# Designing an antibody Fv against Micrarchaeota biotin–protein ligase

The target is biotin–protein ligase from a Micrarchaeota archaeon, possibly a single domain of it.

Target sequence: MRAEEKVKGGKLVCIELLAEGSTVASVKITGDFFLHPEDAIDSLERSLMGVDLASGESEIAARLKKALGDSQLIGASPDDLARLFRKAVIG

Starting heavy (HC) and light (LC) chains, each numbered sequentially: VH: EVQLQQSGPELVKPGASVKISCKASGYTFTKRYMNWVKQSPEKSLEWIGEMYPGLDVVTYNQNFKAKATLTVDQSSSTAYMQLKSLTSEDSAVYYCARLLISSSLPGVYSLDVWGTGTTVTVSS VL: DIQMTQSPASLSASVGATVTITCRTSENIDGRLAWYQQRQGKSPQLLVYAASNLADGVPSRFSGSGSGTQYSLKINSLQSEDVARYYCQHRDFSQATFGGGTQLEIK

Modelled complex:
Amino acid sequence: MRAEEKVKGGKLVCIELLAEGSTVASVKITGDFFLHPEDAIDSLERSLMGVDLASGESEIAARLKKALGDSQLIGASPDDLARLFRKAVIG
Amino acid sequence: EVQLQQSGPELVKPGASVKISCKASGYTFTKRYMNWVKQSPEKSLEWIGEMYPGLDVVTYNQNFKAKATLTVDQSSSTAYMQLKSLTSEDSAVYYCARLLISSSLPGVYSLDVWGTGTTVTVSS
Amino acid sequence: DIQMTQSPASLSASVGATVTITCRTSENIDGRLAWYQQRQGKSPQLLVYAASNLADGVPSRFSGSGSGTQYSLKINSLQSEDVARYYCQHRDFSQATFGGGTQLEIK
């Protein structure tokens, strides 16, 4: 499952998901956005592990916001990533 | 039936604080963002912030970050907003409102259920 | 921040008329716009979400349209119960922005 878009005012962003049954088994978030510290990407990806594929966009956004914490994300947003998650699942 | 019942009107003095409650019923409180909105006497609407009760995640409008504190009590399905250091400019009607979730339209964010409103009047 | 310009600020029309309220945005918002109705003394109610989708229970005489930077709410066959204040709204990443509102009256 994969979705990508050029987010408004930002960069090309992609999410790739693999499922095991009805839950997320792996997540890869890539794109031209700025993220600091760089290893915050691991926290963002881990926050979606084991999540039900039917999870609402609001829950996905909240998980990403919590995982982002005080890290700097520029050129994309947690809401953008949550939208891409839903797009990847819907296909 | 989904309802957001807010606490009654408040008459307070300048410099005081007030805590407004919003009790949710008819849906899973922890699975939906709760939003807060200010309506001025001139009828303008301003977004204050939002809270995801299930994960205790809060996002504030920068203009309200020093004014408002959003909390929840999951056991009573109640959202709270505390307003501090009140001035006459804080006199308004305050609404809680639930965020719509669309299963078929990614990126849809609108306020589908609004609370009953709480009038705050700051006397001089 | 996205600026929302709602027009007109006030509107007066006869029962049975068709009226249109416009919301212009400072940049493309990709149809991520809602319309709310607030009757006097009541809480706002959602009318339209995602520019053109009617909320549950909203009469079909209401319709939303638009794309990019220009959006409209249209009321066909205006009823006396449609006397209210109407707001458009867009949510950005860290903010929700409302239009200034339109007061609709029956003449």

All structures and binding effects here are computed predictions that would need experiments to confirm them.

## Trial 1: HC S103I

HC S103I is predicted to be strongly deleterious. HC Ser103, in CDR-H3, only grazes target Arg86 and Ile90, and with isoleucine there the complex cannot be modelled reliably. The loop may not accommodate a bulky, β-branched side chain. The starting design remains the template, the best design so far.

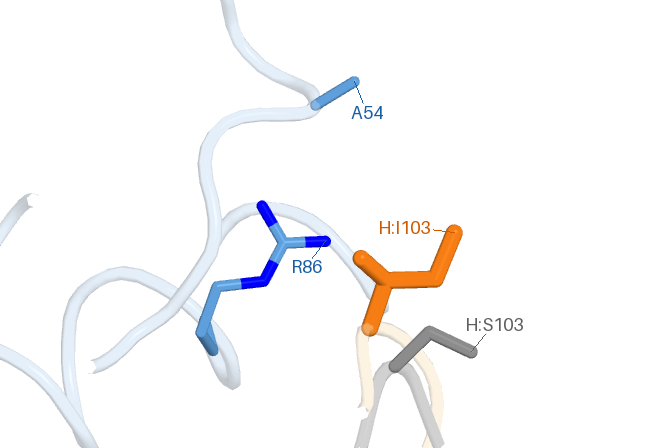
HC S103I near target Ala54 and Arg86, with the old side chain in gray, the new one in orange and target residues in blue. In every panel, a dashed line is a polar contact in that particular model; the description keeps to bonds found in a majority of the models.

## Trial 2: HC S103A

HC S103A is predicted to be neutral. Alanine keeps a faint contact with target Ile90 and no longer brushes Arg86. Together with the isoleucine result, this suggests that small size matters more here than the serine hydroxyl. The template keeps serine.

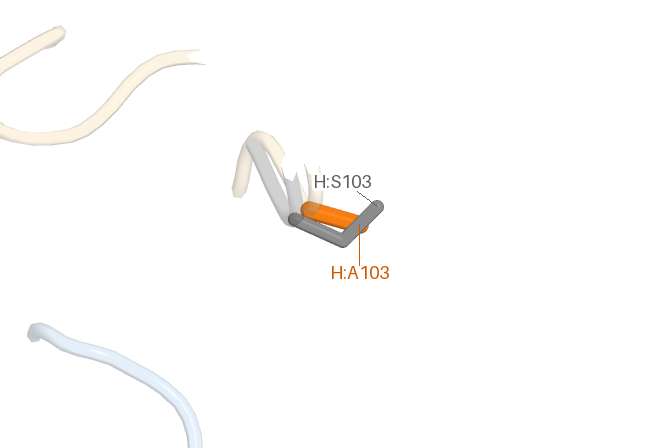
HC S103A, with no target residue close enough to be drawn.

## Trial 3: HC Y109S

HC Y109S ranks far worse than the template. HC Tyr109 reaches out from CDR-H3 to hydrogen-bond with target Glu57 and rest against Asp79, whereas the serine variant has no dependable placement on the target. Serine retains a hydroxyl but probably cannot span the same distance, and it gives up the ring's surface. Tyrosine stays.

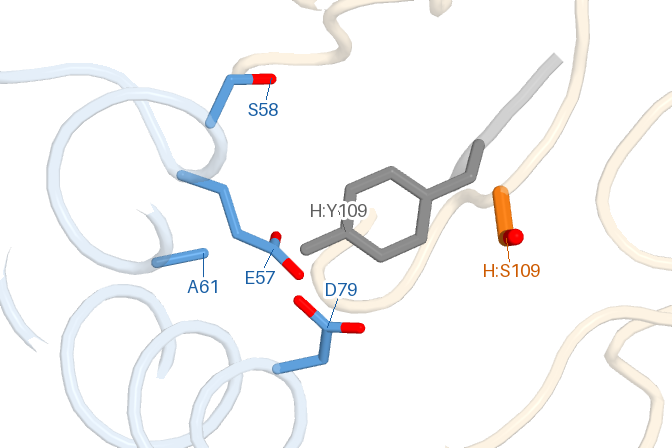
HC Y109S with target Glu57, Ser58, Ala61 and Asp79.

## Trial 4: HC L55K

HC L55K is expected to hurt binding badly. In CDR-H2, HC Leu55 lies against Ala62 and Arg63 on a target helix, and its backbone hydrogen-bonds to Lys66. How the lysine variant would bind is uncertain. Replacing a nonpolar contact with a positive charge beside Arg63 and Lys66 is plausibly costly, and the mutation is dropped.

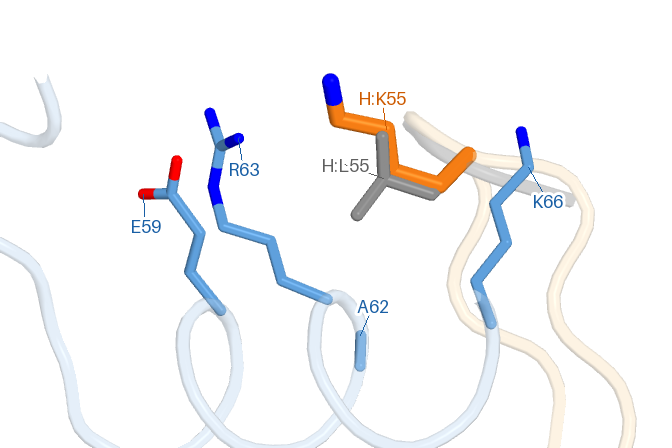
HC L55K laid onto the earlier design's pose, beside target Glu59, Ala62, Arg63 and Lys66.

## Trial 5: HC Y33F

HC Y33F is predicted to improve binding. The CDR-H1 ring sits against target Ser58 and Ala62 both before and after. Elsewhere, LC Glu27 gains a contact with target Lys8, while HC Val57 loses its contact with Ala62.

The tyrosine hydroxyl has no hydrogen-bonding partner on the target, so removing it may spare the cost of burying a polar group, though the contacts alone do not settle the cause. This variant becomes the template.

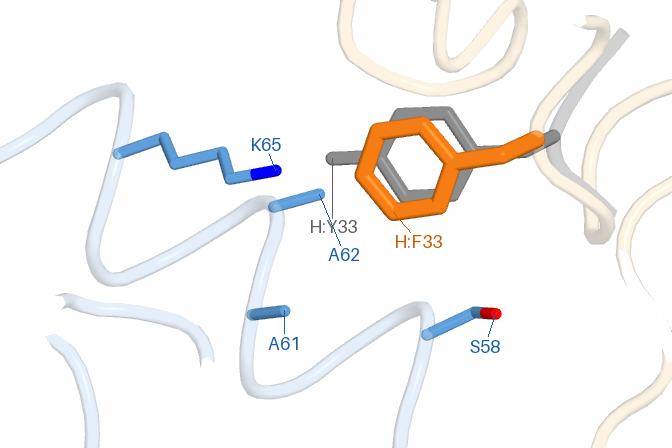
HC Y33F with target Ser58, Ala61, Ala62 and Lys65.

## Trial 6: HC G107H

HC G107H is predicted to be highly damaging. HC Gly107 in CDR-H3 hydrogen-bonds to target Glu57 through its backbone, and histidine leaves the binding geometry unresolved. Lacking a side chain, glycine can approach closely and adopt backbone angles that other residues disfavor. Either property could matter here, and glycine is retained.

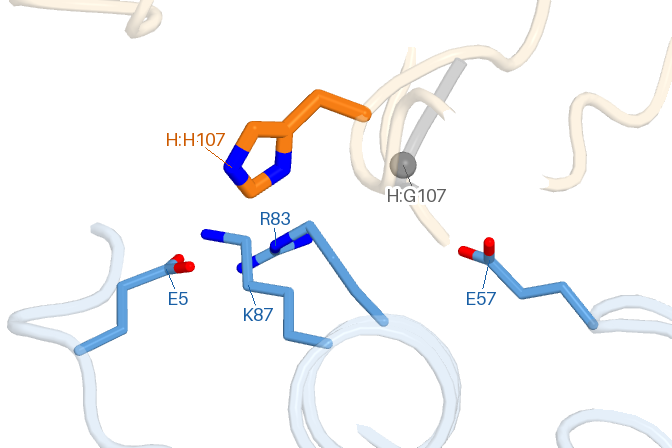
HC G107H laid onto the earlier design's pose, among target Glu5, Glu57, Arg83 and Lys87.

## Trial 7: HC E50D

With HC E50D, the design ranks much worse. HC Glu50 in CDR-H2 forms a salt bridge with target Lys65, although it also lies near the like-charged Asp79. The aspartate variant yields no trustworthy complex. It has the same charge but is one methylene shorter, so the salt bridge probably depends on glutamate's reach. The template is unchanged.

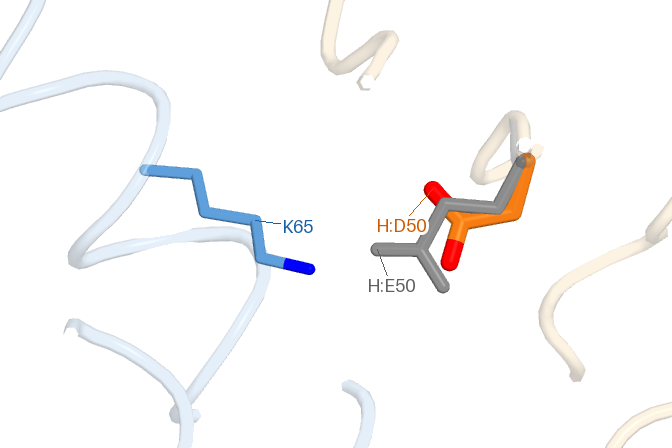
HC E50D laid onto the earlier design's pose, next to target Lys65.

## Trial 8: HC Y109F

HC Y109F is predicted to impair binding severely. Phenylalanine preserves the ring that meets target Asp79 but lacks the hydroxyl available to bond with Glu57, and no reliable arrangement emerges. Since serine also fares badly, the position seems to need ring and hydroxyl together, so tyrosine stays. The same substitution ranks better at HC position 33, where the hydroxyl has no target partner.

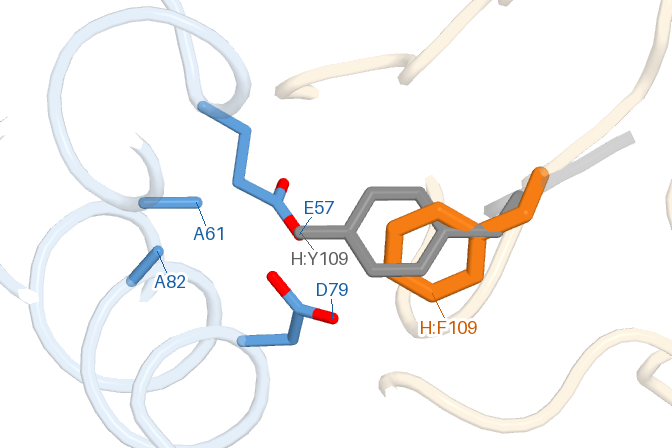
HC Y109F with target Glu57, Ala61, Asp79 and Ala82.

## Trial 9: LC F93E

LC F93E is expected to help binding. LC Phe93 in CDR-L3 leans on target Ser77, while glutamate instead forms a salt bridge with Lys8. Next door, LC Ser94 gains side-chain and backbone hydrogen bonds to target Asp79, and LC Asp92 comes close to the like-charged Asp80.

The new polar pairings appear to outweigh both that repulsion and the lost aromatic contact. The mutation joins HC Y33F in the template.

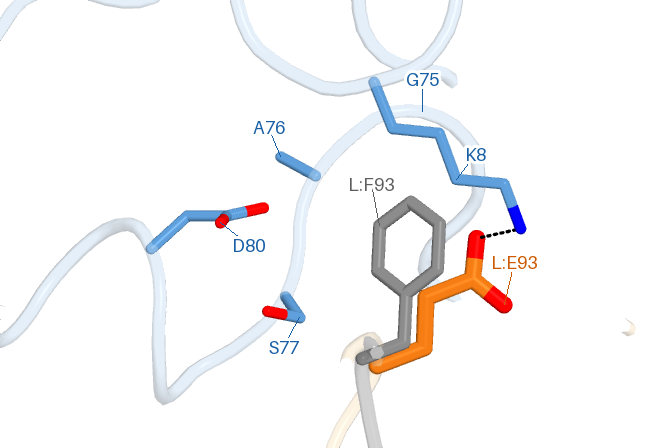
LC F93E with target Lys8, Gly75, Ala76, Ser77 and Asp80.

## Trial 10: HC L55E

HC L55E ranks far below the template. HC Leu55 covers target Ala62 and Arg63, and the glutamate variant cannot be placed with any certainty. An acid might seem a good match for Arg63, but target Glu59 is also nearby. With both charges faring badly, the simplest inference is that this spot favors leucine's nonpolar surface. Leucine is kept.

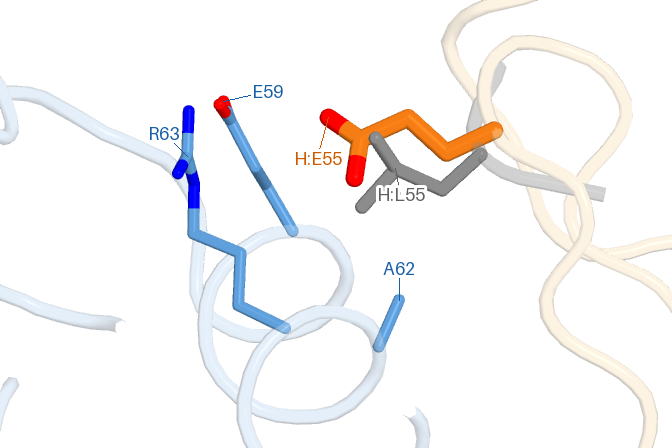
HC L55E laid onto the earlier design's pose, beside target Glu59, Ala62 and Arg63.

## Trial 11: HC S103I

On the current template, HC S103I is predicted to be deleterious. HC Ser103 now has no persistent contact with the target, and isoleucine only skims Arg86 and Ile90. The penalty is milder than in trial 1 but points the same way. These faint contacts do not explain it, and an effect on the shape of CDR-H3 is one possibility. Serine stays.

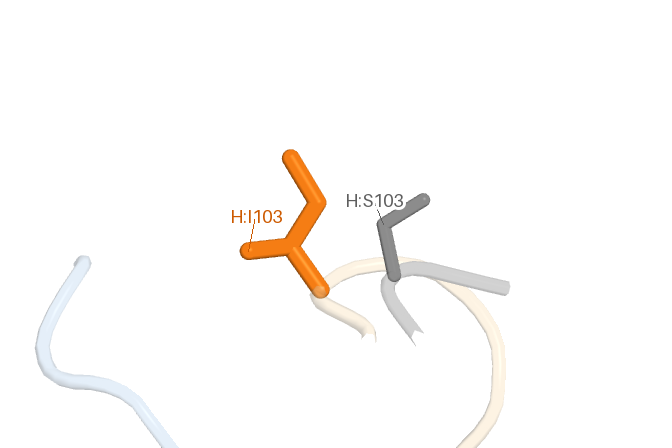
HC S103I, with no target residue near enough to be shown.

## Trial 12: HC L99Q

HC L99Q is expected to hurt binding. HC Leu99, at the base of CDR-H3, has only a marginal contact with target Ser58, whereas glutamine hydrogen-bonds to it. An added hydrogen bond is not necessarily a net gain: the amide must shed water, and leucine may help support the loop. The mutation is not carried forward.

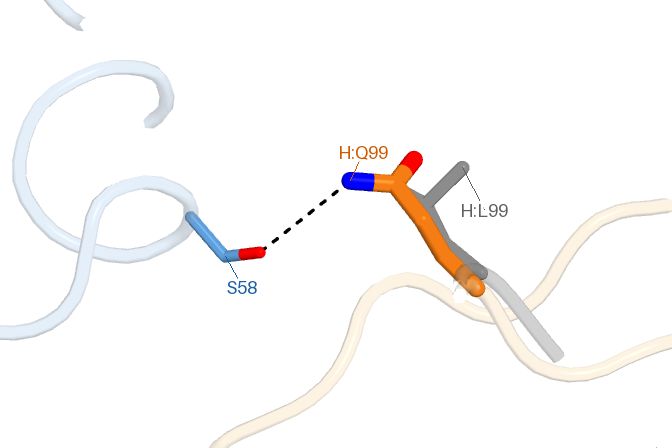
HC L99Q next to target Ser58.

## Trial 13: HC G107Y

For HC G107Y, the predicted effect is very damaging. Tyrosine lies against target Arg83, but glycine's backbone hydrogen bond to Glu57 disappears. HC Tyr109 also loses its hydrogen bond to Glu57, HC Pro106 its contact with Lys87, and LC Glu27 a salt bridge with Lys8. HC Val57 regains contact with Ala62.

These scattered changes suggest that a large side chain shifts the loop and the fit of the whole Fv, which is consistent with the histidine result. The template keeps glycine.

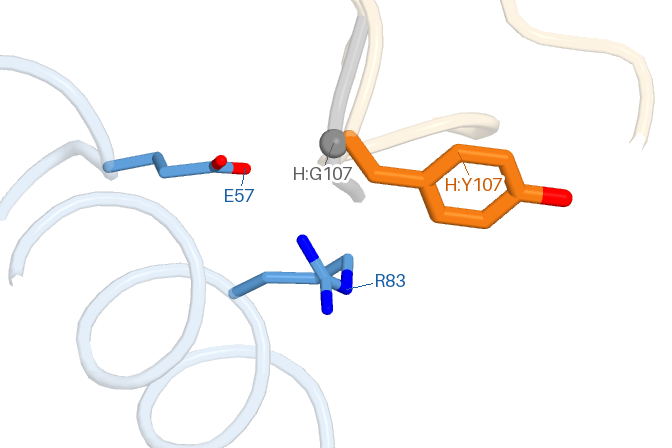
HC G107Y with target Glu57 and Arg83.

## Trial 14: HC I101D

HC I101D is predicted to be beneficial. HC Ile101 in CDR-H3 scarcely reaches target Ser58. Aspartate settles against Gly56, Glu57 and Ser58, hydrogen-bonding to the backbone of Glu57 and Ser58 and to the Ser58 side chain.

These residues mark the start of a target helix, where exposed backbone NH groups suit a carboxylate. The gain could come from this capping, from the closer fit, or from both. The mutation enters the template.

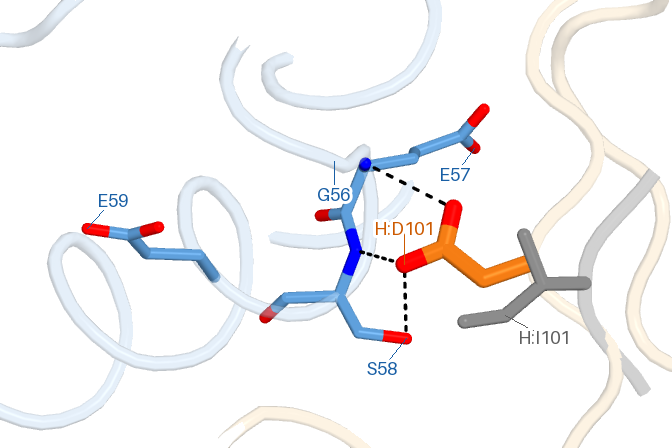
HC I101D with target Gly56, Glu57, Ser58 and Glu59.

## Trial 15: HC Y52D

HC Y52D is predicted to impair binding greatly. HC Tyr52 in CDR-H2 spreads over target Ser58, Glu59 and Ala62, and without it the modelled complex is unreliable. Aspartate removes a broad aromatic surface and puts a negative charge near Glu59, either of which could be responsible. Tyrosine is retained.

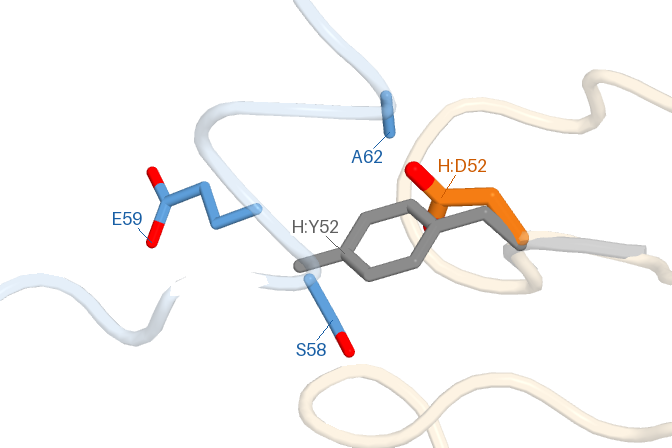
HC Y52D laid onto the earlier design's pose, facing target Ser58, Glu59 and Ala62.

## Trial 16: LC E27G

LC E27G is predicted to be tolerated, with no clear gain or loss. In this template, LC Glu27 in CDR-L1 makes only glancing contact with target Lys8, and glycine makes no lasting contact. Elsewhere, HC Tyr109 gains a hydrogen bond to target Arg83. Glu27 may be dispensable because LC Glu93 already pairs with Lys8. The template stays as it is.

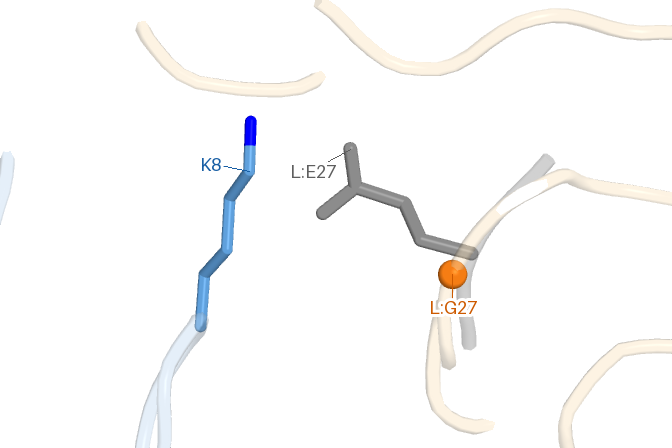
LC E27G near target Lys8.

## Trial 17: HC D101L

HC D101L ranks about level with the template. Leucine still lies against target Glu57 and Ser58 but gives up aspartate's hydrogen bonds and its contact with Gly56. LC Glu93 gains a backbone hydrogen bond to target Asp79, while HC Leu55 loses its backbone bond to Lys66 and HC Tyr109 its bond to Glu57.

Helix capping is therefore unlikely to be the only way to satisfy this position. Aspartate and leucine both branch one carbon farther out than isoleucine, and that shape may let them fit more closely. Aspartate is kept.

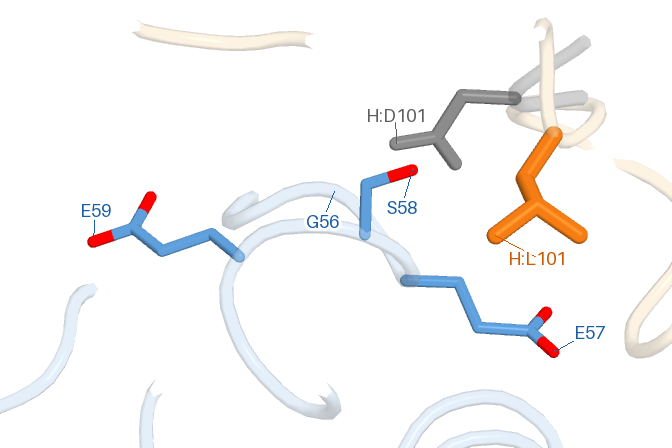
HC D101L with target Gly56, Glu57, Ser58 and Glu59.

## The final design and what the target favors

The best design carries HC Y33F + HC I101D + LC F93E. It ranks far better than the starting design, and its interface is predicted with confidence.

Final sequences: VH: EVQLQQSGPELVKPGASVKISCKASGYTFTKRFMNWVKQSPEKSLEWIGEMYPGLDVVTYNQNFKAKATLTVDQSSSTAYMQLKSLTSEDSAVYYCARLLDSSSLPGVYSLDVWGTGTTVTVSS VL: DIQMTQSPASLSASVGATVTITCRTSENIDGRLAWYQQRQGKSPQLLVYAASNLADGVPSRFSGSGSGTQYSLKINSLQSEDVARYYCQHRDESQATFGGGTQLEIK

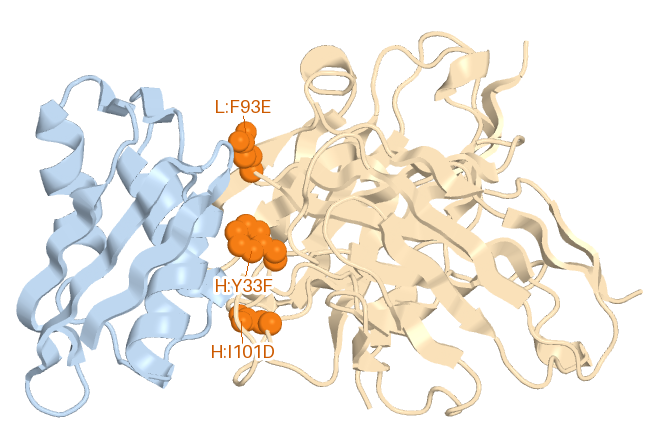
The whole final complex, with the target in pale blue, the binder in pale orange and the side chains that differ from the start as orange spheres.

The predictions favor aromatic and nonpolar side chains along the target helix from Ser58 to Lys66. HC Phe33, Tyr52 and Leu55 converge on Ala62, with HC Val57 against Lys65 and Lys66. At the start of this helix, HC position 101 accepts aspartate or leucine, both of which meet Glu57 and Ser58 more fully than isoleucine does.

The favored polar contacts appear to depend on reach and placement. HC Glu50 pairs with target Lys65, and LC Glu93 with Lys8. Target Glu57 bonds to HC Tyr109 and the backbone of HC Gly107, while Asp79 engages HC Tyr109, LC Ser94 and LC Arg91. HC Pro106 covers Arg86, Lys87 and Ile90 on another helix, although its importance is untested.

The predictions argue against charge at HC position 55, aspartate at HC positions 50 and 52, and glutamine at HC position 99. They also disfavor bulky side chains at HC positions 103 and 107, and removing either the ring or the hydroxyl of HC Tyr109, even though its bond to Glu57 can lapse without a net predicted cost.